# Antibody substitutions against a winged helix-turn-helix domain

The target is a winged helix-turn-helix domain-containing protein from Syntrophoarchaeum, possibly just one domain of it.

Target sequence: MEERIGITAGKVWHLLSERGELALTNIVKEIDEPPSMVYMAIGWLAREGKLEFMASRRGRGQRVVLKGW

Starting antibody Fv: VH: EVQLVESGGDLVKPGGSLKLSCAASGFTFSKKVMSWVRQTPDKRLEWVATIASSGGSTYYPDTVKGRFTISRDNAKNTLYLQMSSLKSEDTAMYYCTRLDYIGSSGERVFLYWGQGTSVTVSS VL: NIMMTQSPSSLAVSAGEKVTMNCKSSQSLFDDFGGKNVLAWYQQKPGQSPKLLIYWASTRYSGVPDRFTGSGSGTDFTLTISSVQTEDLAVYYCHQSLDASSITFGGGTKLEIK

Modelled complex:
């Protein structure tokens, strides 16, 4: 379980590095892992202080960047 | 083949405005982080602006923050730089660049560059 | 802001000679997360746009000849050309991109061939 979360967190990290910013829902759509695994991986990165979350100005949920990006 | 073609460079007076364009082809523009980098007459390179693939996040050095705005139209595969309150020190060749993520650890490099468009700010 | 200082500002050598140029950063470029030094080298030939030579301080980009070697760590980095060719006439820049809000280049080293 923990290994799979770690692998998925790596996939999320690489995707955000490539794109610079994505809506939370698009991260889940674009990662080839079950949505529950992607959300756990996002939680892992957030707990590690790797992410910033921003509210959408148009009220379409949250947008995510890598901290320092 | 990746191509980046800048346009819109001109001679302008101090305090003036100018909008640069960059036409992109040969890759999925909407999935790439784009930047502007300028080269001053003394051949120094200076990063000017970066925009996320979605257009939602932008980044600037303090030297241009508040005066320059990077934007993109993903439907037209075009990157823009709106420059205002131009100063003589903004005189440079302006390059459109693709800021690529390379390697497994998130190394970011300016992998593709256009030919540049020349901006001169002079009385 | 991370300041990048290159030396020398220029040099001239004969074809076939070994060339070494230096880049020093005001802060360590080692990224604990990736375990690599986030330092790139670019080459700009006369009349051309810059192109990537080296990333991660020592990894040659695809198609870059073996005579180009990047080395160093932390704050001190070196680009070496083991046997300079006439087509190596260029300005060489180091570059750091640890943080998207602070991307900086060295001032460049101009290489001339006698």
């Amino acid at each position: 379980m923990e290994e799979r979360i770690g692998i998925t967190a790596g996939k999320v990290w690489h995707l955000l590095s490539e794109r610079g910013e994505l809506a939370l829902t698009n991260i889940v759509k674009e990662i080839d892992e079950p949505p529950s695994m992607v959300y756990m991986a996002i939680g892992w990165l957030a707990r590690e202080g790797k992410l910033e979350f921003m509210a959408s100005r148009r009220g379409r949920g949250q947008r995510v960047v890598l901290k320092g990006w | 083949e990746v191509q980046l073609v800048e346009s819109g460079g001109d001679l302008v007076k101090p305090g003036g405005s100018l909008k640069l364009s960059c036409a992109a082809s040969g890759f999925t523009f909407s999935k790439k982080v784009m930047s502007w980098v300028r080269q001053t007459p003394d051949k120094r390179l200076e990063w000017v602006a970066t925009i996320a693939s979605s257009g939602g996040s932008t980044y600037y050095p303090d030297t241009v923050k508040g005066r320059f705005t990077i934007s993109r139209d993903n439907a037209k595969n075009t990157l823009y730089l709106q420059m205002s309150s131009l100063k003589s020190e903004d005189t440079a060749m302006y390059y459109c660049t693709r800021l690529d993520y390379i390697g497994s650890s998130g190394e970011r490099v300016f992998l593709y560059w256009g030919q540049g468009t020349s901006v001169t700010v002079s009385s | 802001n991370i300041m990048m200082t290159q030396s020398p500002s220029s040099l001239a050598v004969s074809a076939g000679e070994k060339v070494t140029m230096n880049c020093k950063s005001s802060q360590s470029l080692f990224d604990d997360f990736g375990g690599k030094n986030v330092l790139a080298w670019y080459q700009q030939k006369p009349g051309q746009s810059p192109k990537l030579l080296i990333y991660w301080a020592s990894t040659r980009y695809s198609g870059v000849p073996d005579r180009f070697t990047g080395s160093g760590s932390g704050t001190d980095f070196t680009l070496t050309i083991s046997s300079v060719q006439t087509e190596d006439l260029a300005v060489y820049y180091c570059h750091q991109s640890l943080d998207a809000s602070s991307i900086t280049f060295g001032g460049g080293t101009k290489l001339e061939i006698k």

The site spans a helix (Trp13, His14, Ser17, Glu18, Arg19), the following loop (Gly20, Glu21, Leu22), and a C-terminal region that includes Arg63, Gly68 and Trp69. Antibody residues carry H: for the heavy chain or L: for the light, numbered sequentially along each chain; unprefixed residues belong to the target.

Every structure and binding effect here is computed, not measured. Each variant is compared with the parent sequence, the best design so far.

## 1. H:S57W and H:Y101D

Do H:S57W and H:Y101D leave predicted affinity intact?

Result: No, it drops sharply. In the parent, H:Ser57 in CDR-H2 hydrogen-bonds to Glu21 through both backbone and side chain, while H:Tyr101 in CDR-H3 rests against Trp13, His14 and Ser17. The variant cannot be placed reliably. Tryptophan removes a hydroxyl and aspartate brings negative charge near Glu18, so either could be responsible.

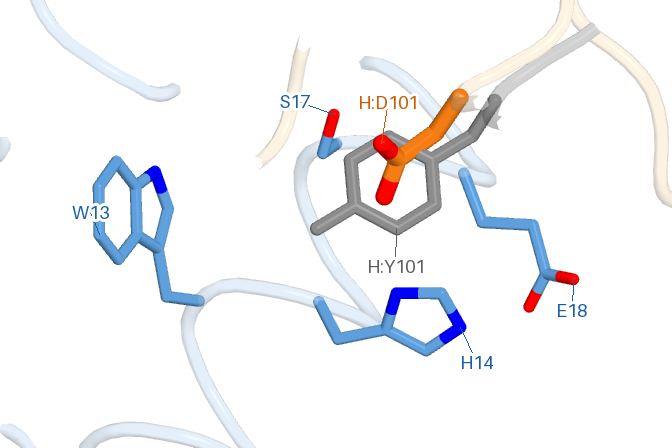
H:Y101D near Trp13, His14, Ser17 and Glu18, with the old side chain gray, the new one orange and target residues blue. Throughout, dashed lines are the polar contacts of just the one model drawn; the text follows the consensus of the predictions, so the two can differ.

## 2. H:G56K and H:Y101T

Will H:G56K and H:Y101T let the binder engage the target more strongly?

Result: No, about as strongly in the model. H:Lys56 in CDR-H2 only grazes Glu21 and Arg63, as glycine does. H:Thr101 gives up Trp13 and His14 but hydrogen-bonds to Ser17 and contacts Glu18, a trade that may roughly balance. The parent stays.

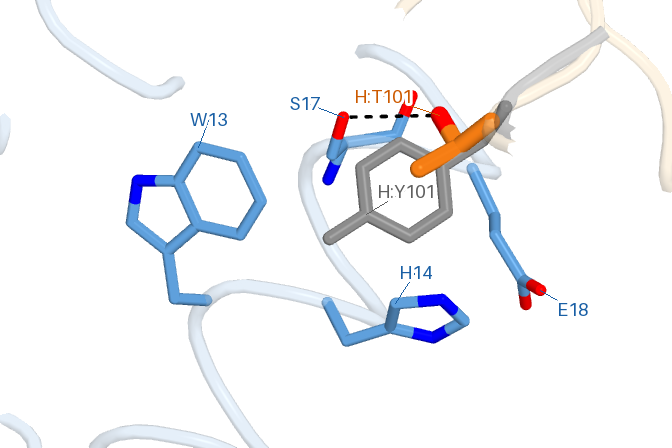
H:Y101T beside Trp13, His14, Ser17 and Glu18.

## 3. H:G56S

If the parent sequence acquires H:G56S, which way does predicted binding move?

Result: Steeply downward, most likely. H:Gly56 has little contact with Glu21 and Arg63, yet serine leaves no dependable binding arrangement. The contacts do not explain this, and since variant 2 accommodates lysine, a strict need for glycine is doubtful.

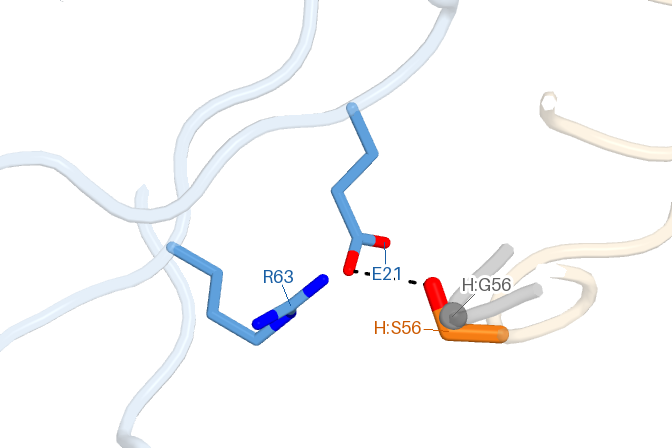
H:G56S near Glu21 and Arg63.

## 4. H:S53R

Does H:S53R preserve the computed affinity?

Result: No, it falls a long way. H:Ser53 in CDR-H2 lies against Arg19 and bonds to its backbone through both its own backbone and its hydroxyl. With arginine, the binding position becomes uncertain. The long side chain probably crowds this close contact, and its charge may repel Arg19.

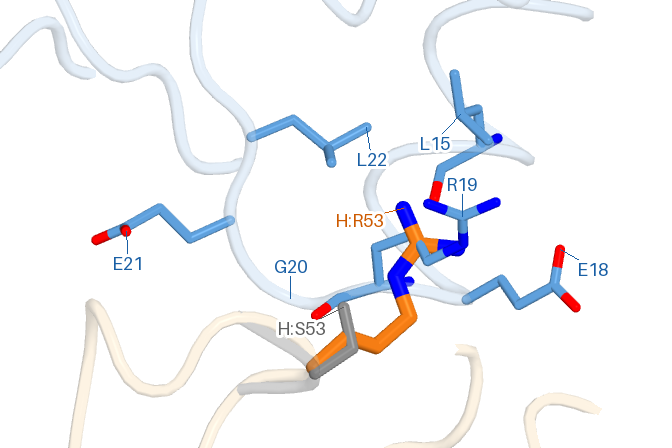
H:S53R laid onto the parent's pose, near Glu18, Arg19, Gly20 and Glu21.

## 5. H:V33Y and H:A52G

Will H:V33Y and H:A52G strengthen engagement?

Result: No, predicted binding is much weaker. H:Val33 in CDR-H1 touches Arg19 and Trp69, and H:Ala52 in CDR-H2 touches Gly20 and Glu21. The variant has no convincing modelled complex. One substitution adds bulk and the other removes it, and this pairing cannot separate their effects.

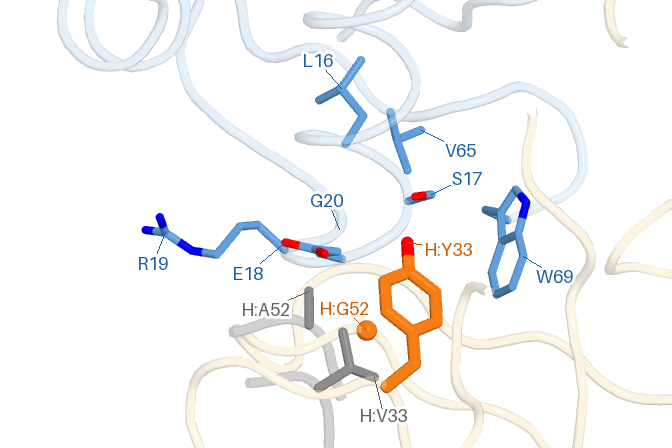
H:V33Y and H:A52G near Arg19, Gly20 and Trp69.

## 6. H:R108Y

Suppose the parent gains H:R108Y: where does binding go?

Result: Downward, the model suggests. H:Arg108 in CDR-H3 lies against Trp69, whereas the tyrosine variant has no well-defined placement. Arginine's flexible, positively charged side chain may suit the indole better than a rigid ring does.

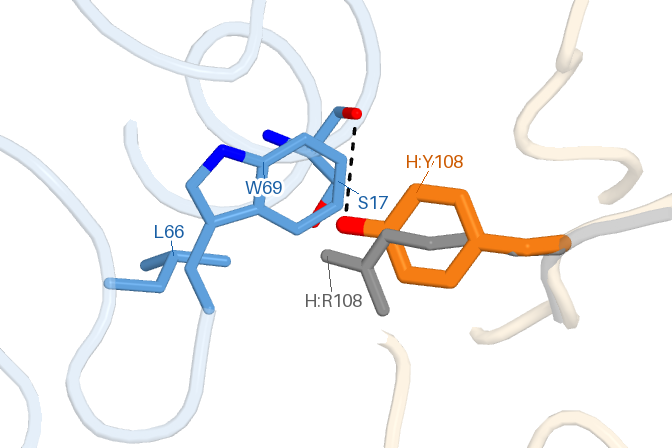
H:R108Y near Ser17, Leu66 and Trp69.

## 7. H:V33F

Does H:V33F leave predicted affinity intact?

Result: No, it drops heavily. Valine's contacts with Arg19 and Trp69 give way to an uncertain complex. Together with variant 5, this suggests that an aromatic ring is too broad for the space at H:33.

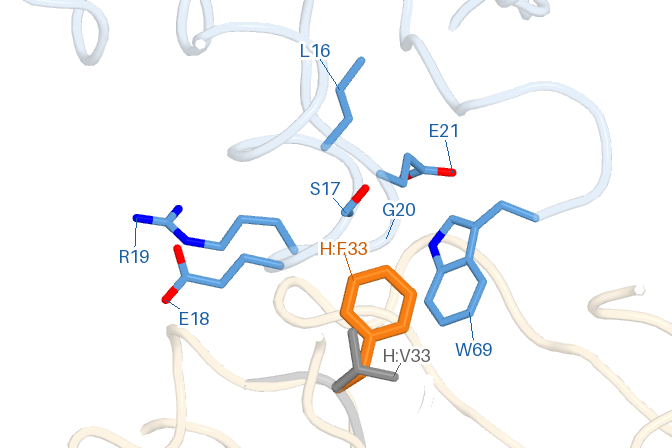
H:V33F laid onto the parent's pose, near Arg19, Gly20 and Trp69.

## 8. L:F33R

Will L:F33R let the binder engage the target more strongly?

Result: Yes, more strongly by prediction. L:Phe33 in CDR-L1 leans on Trp13, which arginine only brushes. Elsewhere, L:Ala100 gains a backbone-to-backbone hydrogen bond with Trp69, and H:Thr50 now touches that residue. H:Tyr59 loses its bond to Trp69, H:Leu99 its Trp69 contact, and L:Asp99 its Gly68 contact. The benefit may come from this rearrangement around the target's C-terminus. The variant becomes the parent.

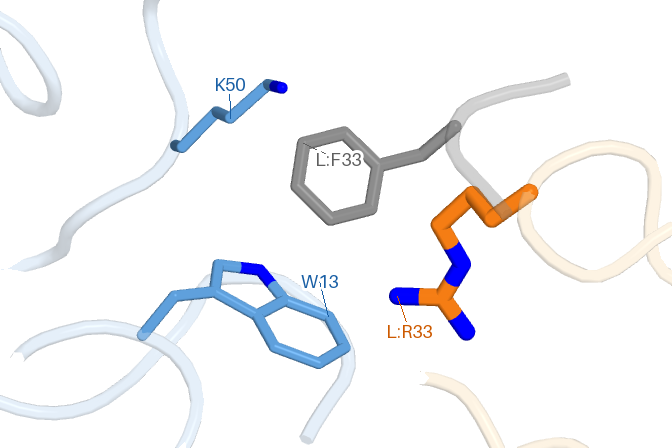
L:F33R near Trp13 and Lys50.

## 9. H:S54T and H:Y101V

If the parent acquires H:S54T and H:Y101V, which way does binding move?

Result: Upward, most likely, in the model. H:Thr54 in CDR-H2 keeps serine's hydrogen bond to Glu21 and adds contact with Leu22, plausibly through its extra methyl. H:Val101 retains tyrosine's current contacts with Ser17 and Glu18 but releases Trp13, and H:Ala52 loses touch with Glu21. Neither substitution can be credited alone; both carry forward.

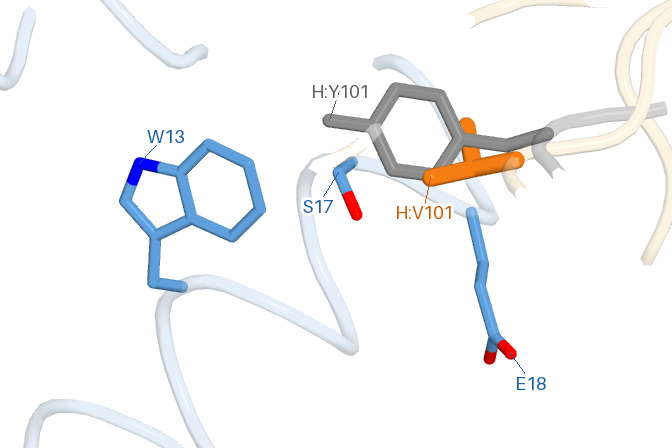
H:Y101V beside Trp13, Ser17 and Glu18.

## 10. H:S53A and H:R108G

Does computed affinity survive H:S53A and H:R108G?

Result: No, it declines steeply, and no reliable complex emerges. Alanine lacks the hydroxyl that bonds to the Arg19 backbone, and glycine lacks a side chain to lay against Trp69. Either loss could matter.

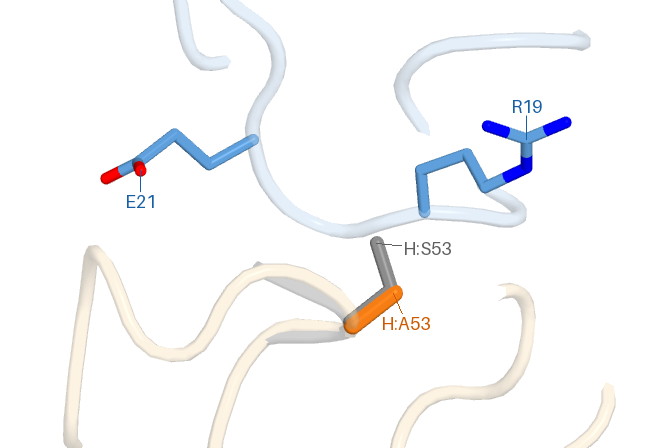
H:S53A laid onto the parent's pose, near Arg19 and Glu21.

## 11. H:A52G

Will H:A52G tighten engagement?

Result: No, predicted binding weakens. H:Ala52 sits against Gly20, while glycine makes only glancing contact with Arg19. H:Thr54 also leaves Leu22 and switches its hydrogen bond from the Glu21 side chain to its backbone. The alanine methyl probably helps seat CDR-H2.

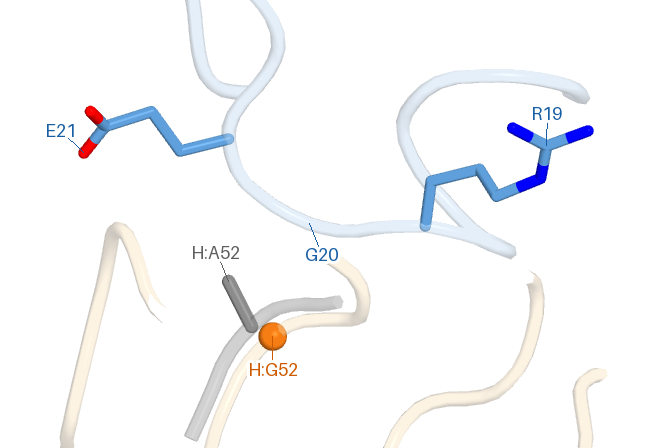
H:A52G near Arg19, Gly20 and Glu21.

## 12. H:V33Q

With H:V33Q added to the parent, which direction does binding take?

Result: Upward, the model indicates. Valine only packs against Arg19 and Trp69; glutamine contacts Arg19 and Gly20 and hydrogen-bonds to the backbone of Ser17 and Glu18. A slender chain ending in an amide plausibly reaches carbonyls at the helix end, where rings fit poorly. Trp69 loses H:Tyr59 and L:Ala100 as packing partners but gains L:Arg33. This variant is the new parent.

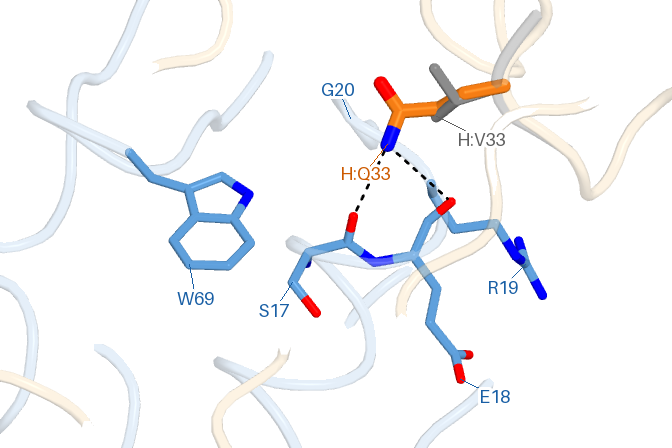
H:V33Q among Ser17, Glu18, Arg19, Gly20 and Trp69.

## 13. H:S57P

Does H:S57P leave predicted affinity intact?

Result: No, it drops. Proline still touches Glu21 but has neither the backbone NH nor the hydroxyl of serine, and both hydrogen bonds disappear, which is the likely cost. H:Thr54 also shifts its packing from Leu22 to Glu21.

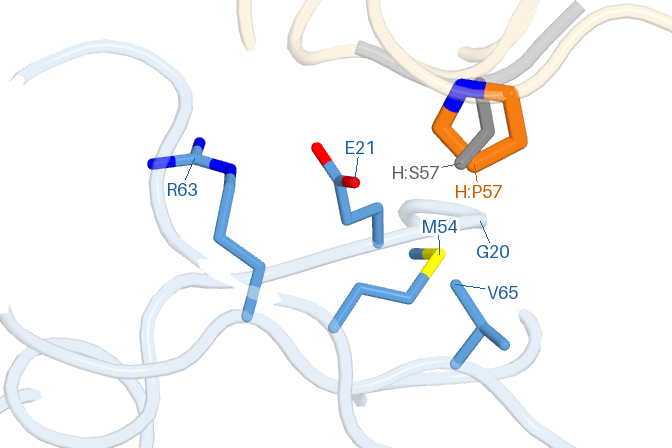
H:S57P near Gly20, Glu21 and Arg63.

## 14. L:G34T

Will L:G34T make the binder engage more strongly?

Result: No, about as strongly, by computation. Neither glycine nor threonine at this CDR-L1 position keeps a consistent contact with the target, so the added side chain apparently has little to act on. The parent stays.

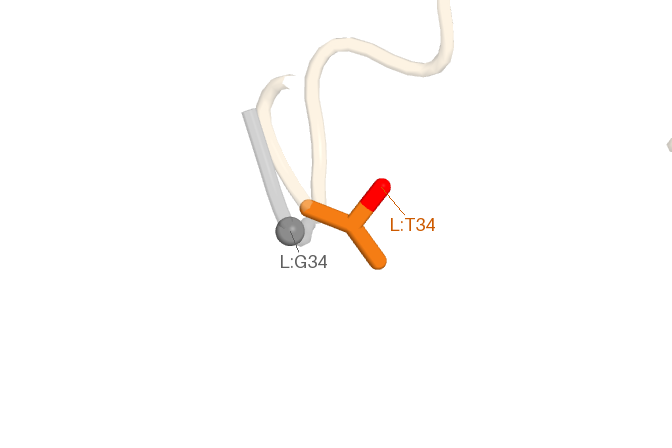
L:G34T, with no target residue close enough to draw.

## 15. H:S53M

If the parent takes on H:S53M, where does predicted binding head?

Result: Far downward, most likely. Methionine cannot reproduce serine's side-chain bond to the Arg19 backbone, and the binder's placement becomes unclear. Arginine, alanine (in a pair) and uncharged methionine all fare badly here, pointing to the small hydroxyl as the useful feature.

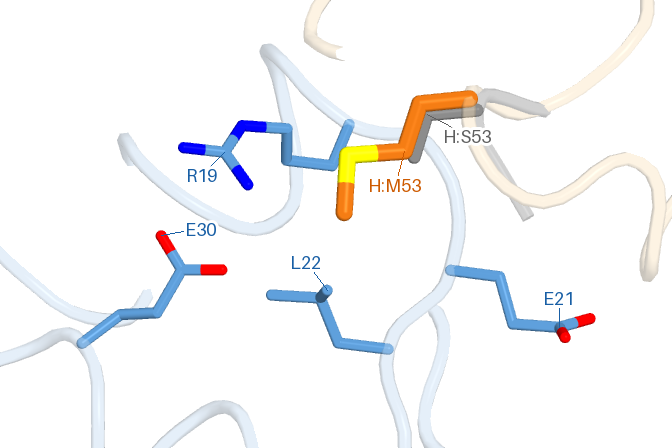
H:S53M near Arg19, Glu21, Leu22 and Glu30.

## 16. H:V101H

Does H:V101H maintain the modelled affinity?

Result: No, it falls sharply. Valine contacts Ser17, Glu18 and Trp69; histidine loses Glu18 but bonds to the Ser17 backbone. H:Lys32 also gains a salt bridge with Glu18, and L:Ala100 packs against Trp69 again. These contacts do not explain so large a decline, and size alone is unconvincing because earlier parents hold tyrosine here.

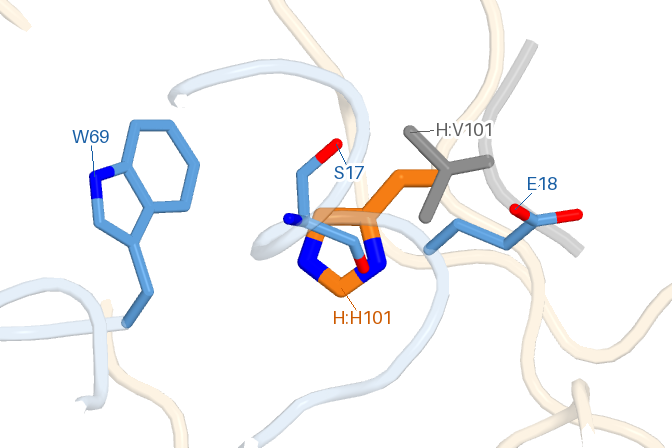
H:V101H beside Ser17, Glu18 and Trp69.

## 17. H:S104T

Will H:S104T improve engagement?

Result: No, predicted binding stays about the same. H:Ser104 in CDR-H3 only skims His14 in this parent, and threonine makes no lasting contact, so little seems to be at stake. The substitution is not kept.

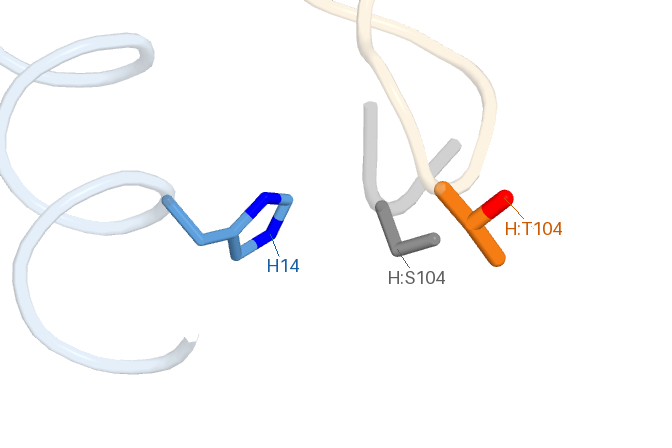
H:S104T near His14.

## 18. H:S57P and L:F30L

Should the parent acquire H:S57P and L:F30L, which way would binding move?

Result: Sharply downward in the model. Proline again forfeits both hydrogen bonds to Glu21. Position L:30 in CDR-L1 has no persistent target contact with either side chain, yet L:Arg33 loses Trp69. H:Thr54 trades Leu22 packing for Glu21, while H:Val101 gains His14 and L:Ala100 gains Trp69 packing. The decline exceeds that of variant 13, suggesting that L:Phe30 helps indirectly, perhaps by supporting its loop.

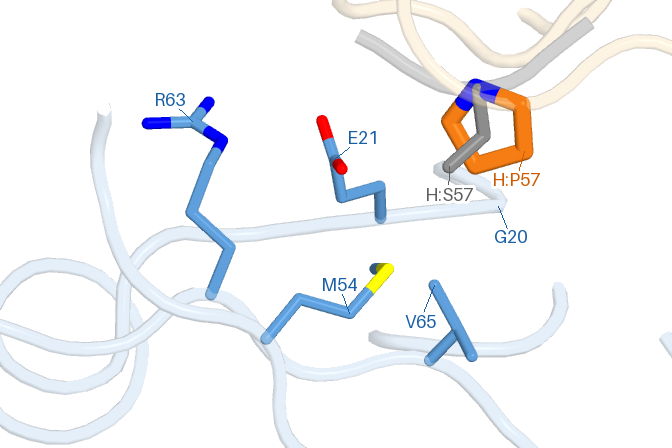
H:S57P beside Gly20, Glu21 and Arg63.

## The best design and what the target favors

The best design is variant 12, which combines L:F33R, H:S54T, H:Y101V and H:V33Q. Its predicted binding is far better than the start's, and its interface is modelled with confidence.

Final sequence: VH: EVQLVESGGDLVKPGGSLKLSCAASGFTFSKKQMSWVRQTPDKRLEWVATIASTGGSTYYPDTVKGRFTISRDNAKNTLYLQMSSLKSEDTAMYYCTRLDVIGSSGERVFLYWGQGTSVTVSS VL: NIMMTQSPSSLAVSAGEKVTMNCKSSQSLFDDRGGKNVLAWYQQKPGQSPKLLIYWASTRYSGVPDRFTGSGSGTDFTLTISSVQTEDLAVYYCHQSLDASSITFGGGTKLEIK

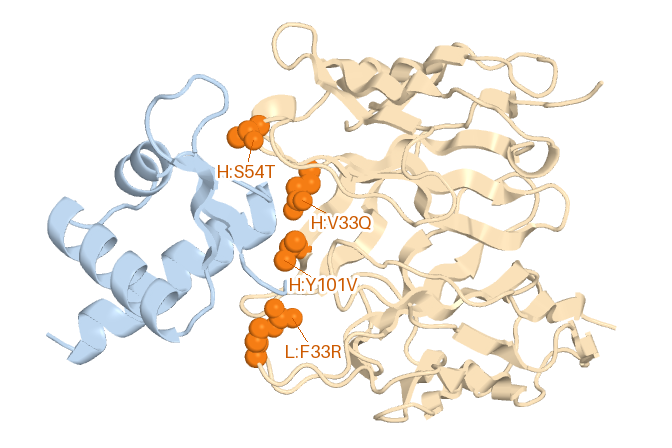
The final complex, with the target pale blue, the binder pale orange and side chains that differ from the start as orange spheres.

The predictions favor hydrogen bonds to the exposed backbone at the end of the target's helix: a slim amide at H:33 for Ser17 and Glu18, and serine at H:53 for Arg19. Along the following loop they favor small residues, with alanine at H:52 against Gly20 and hydroxyls at H:54 and H:57 for Glu21. Threonine at H:54, which also reaches Leu22, and compact valine at H:101 are supported as a pair.

At the C-terminus, the modelled interface uses arginines at H:108 and L:33. Both lie against Trp69 and bond to the backbone of Trp69 and Gly68, respectively, while L:Ala100 adds a backbone bond to Trp69.

The predictions disfavor aromatic rings at H:33, replacing H:Ser53 or H:Arg108, glycine at H:52, serine at H:56, proline at H:57 and histidine at H:101. Threonine at the peripheral positions L:34 and H:104 offers no computed gain.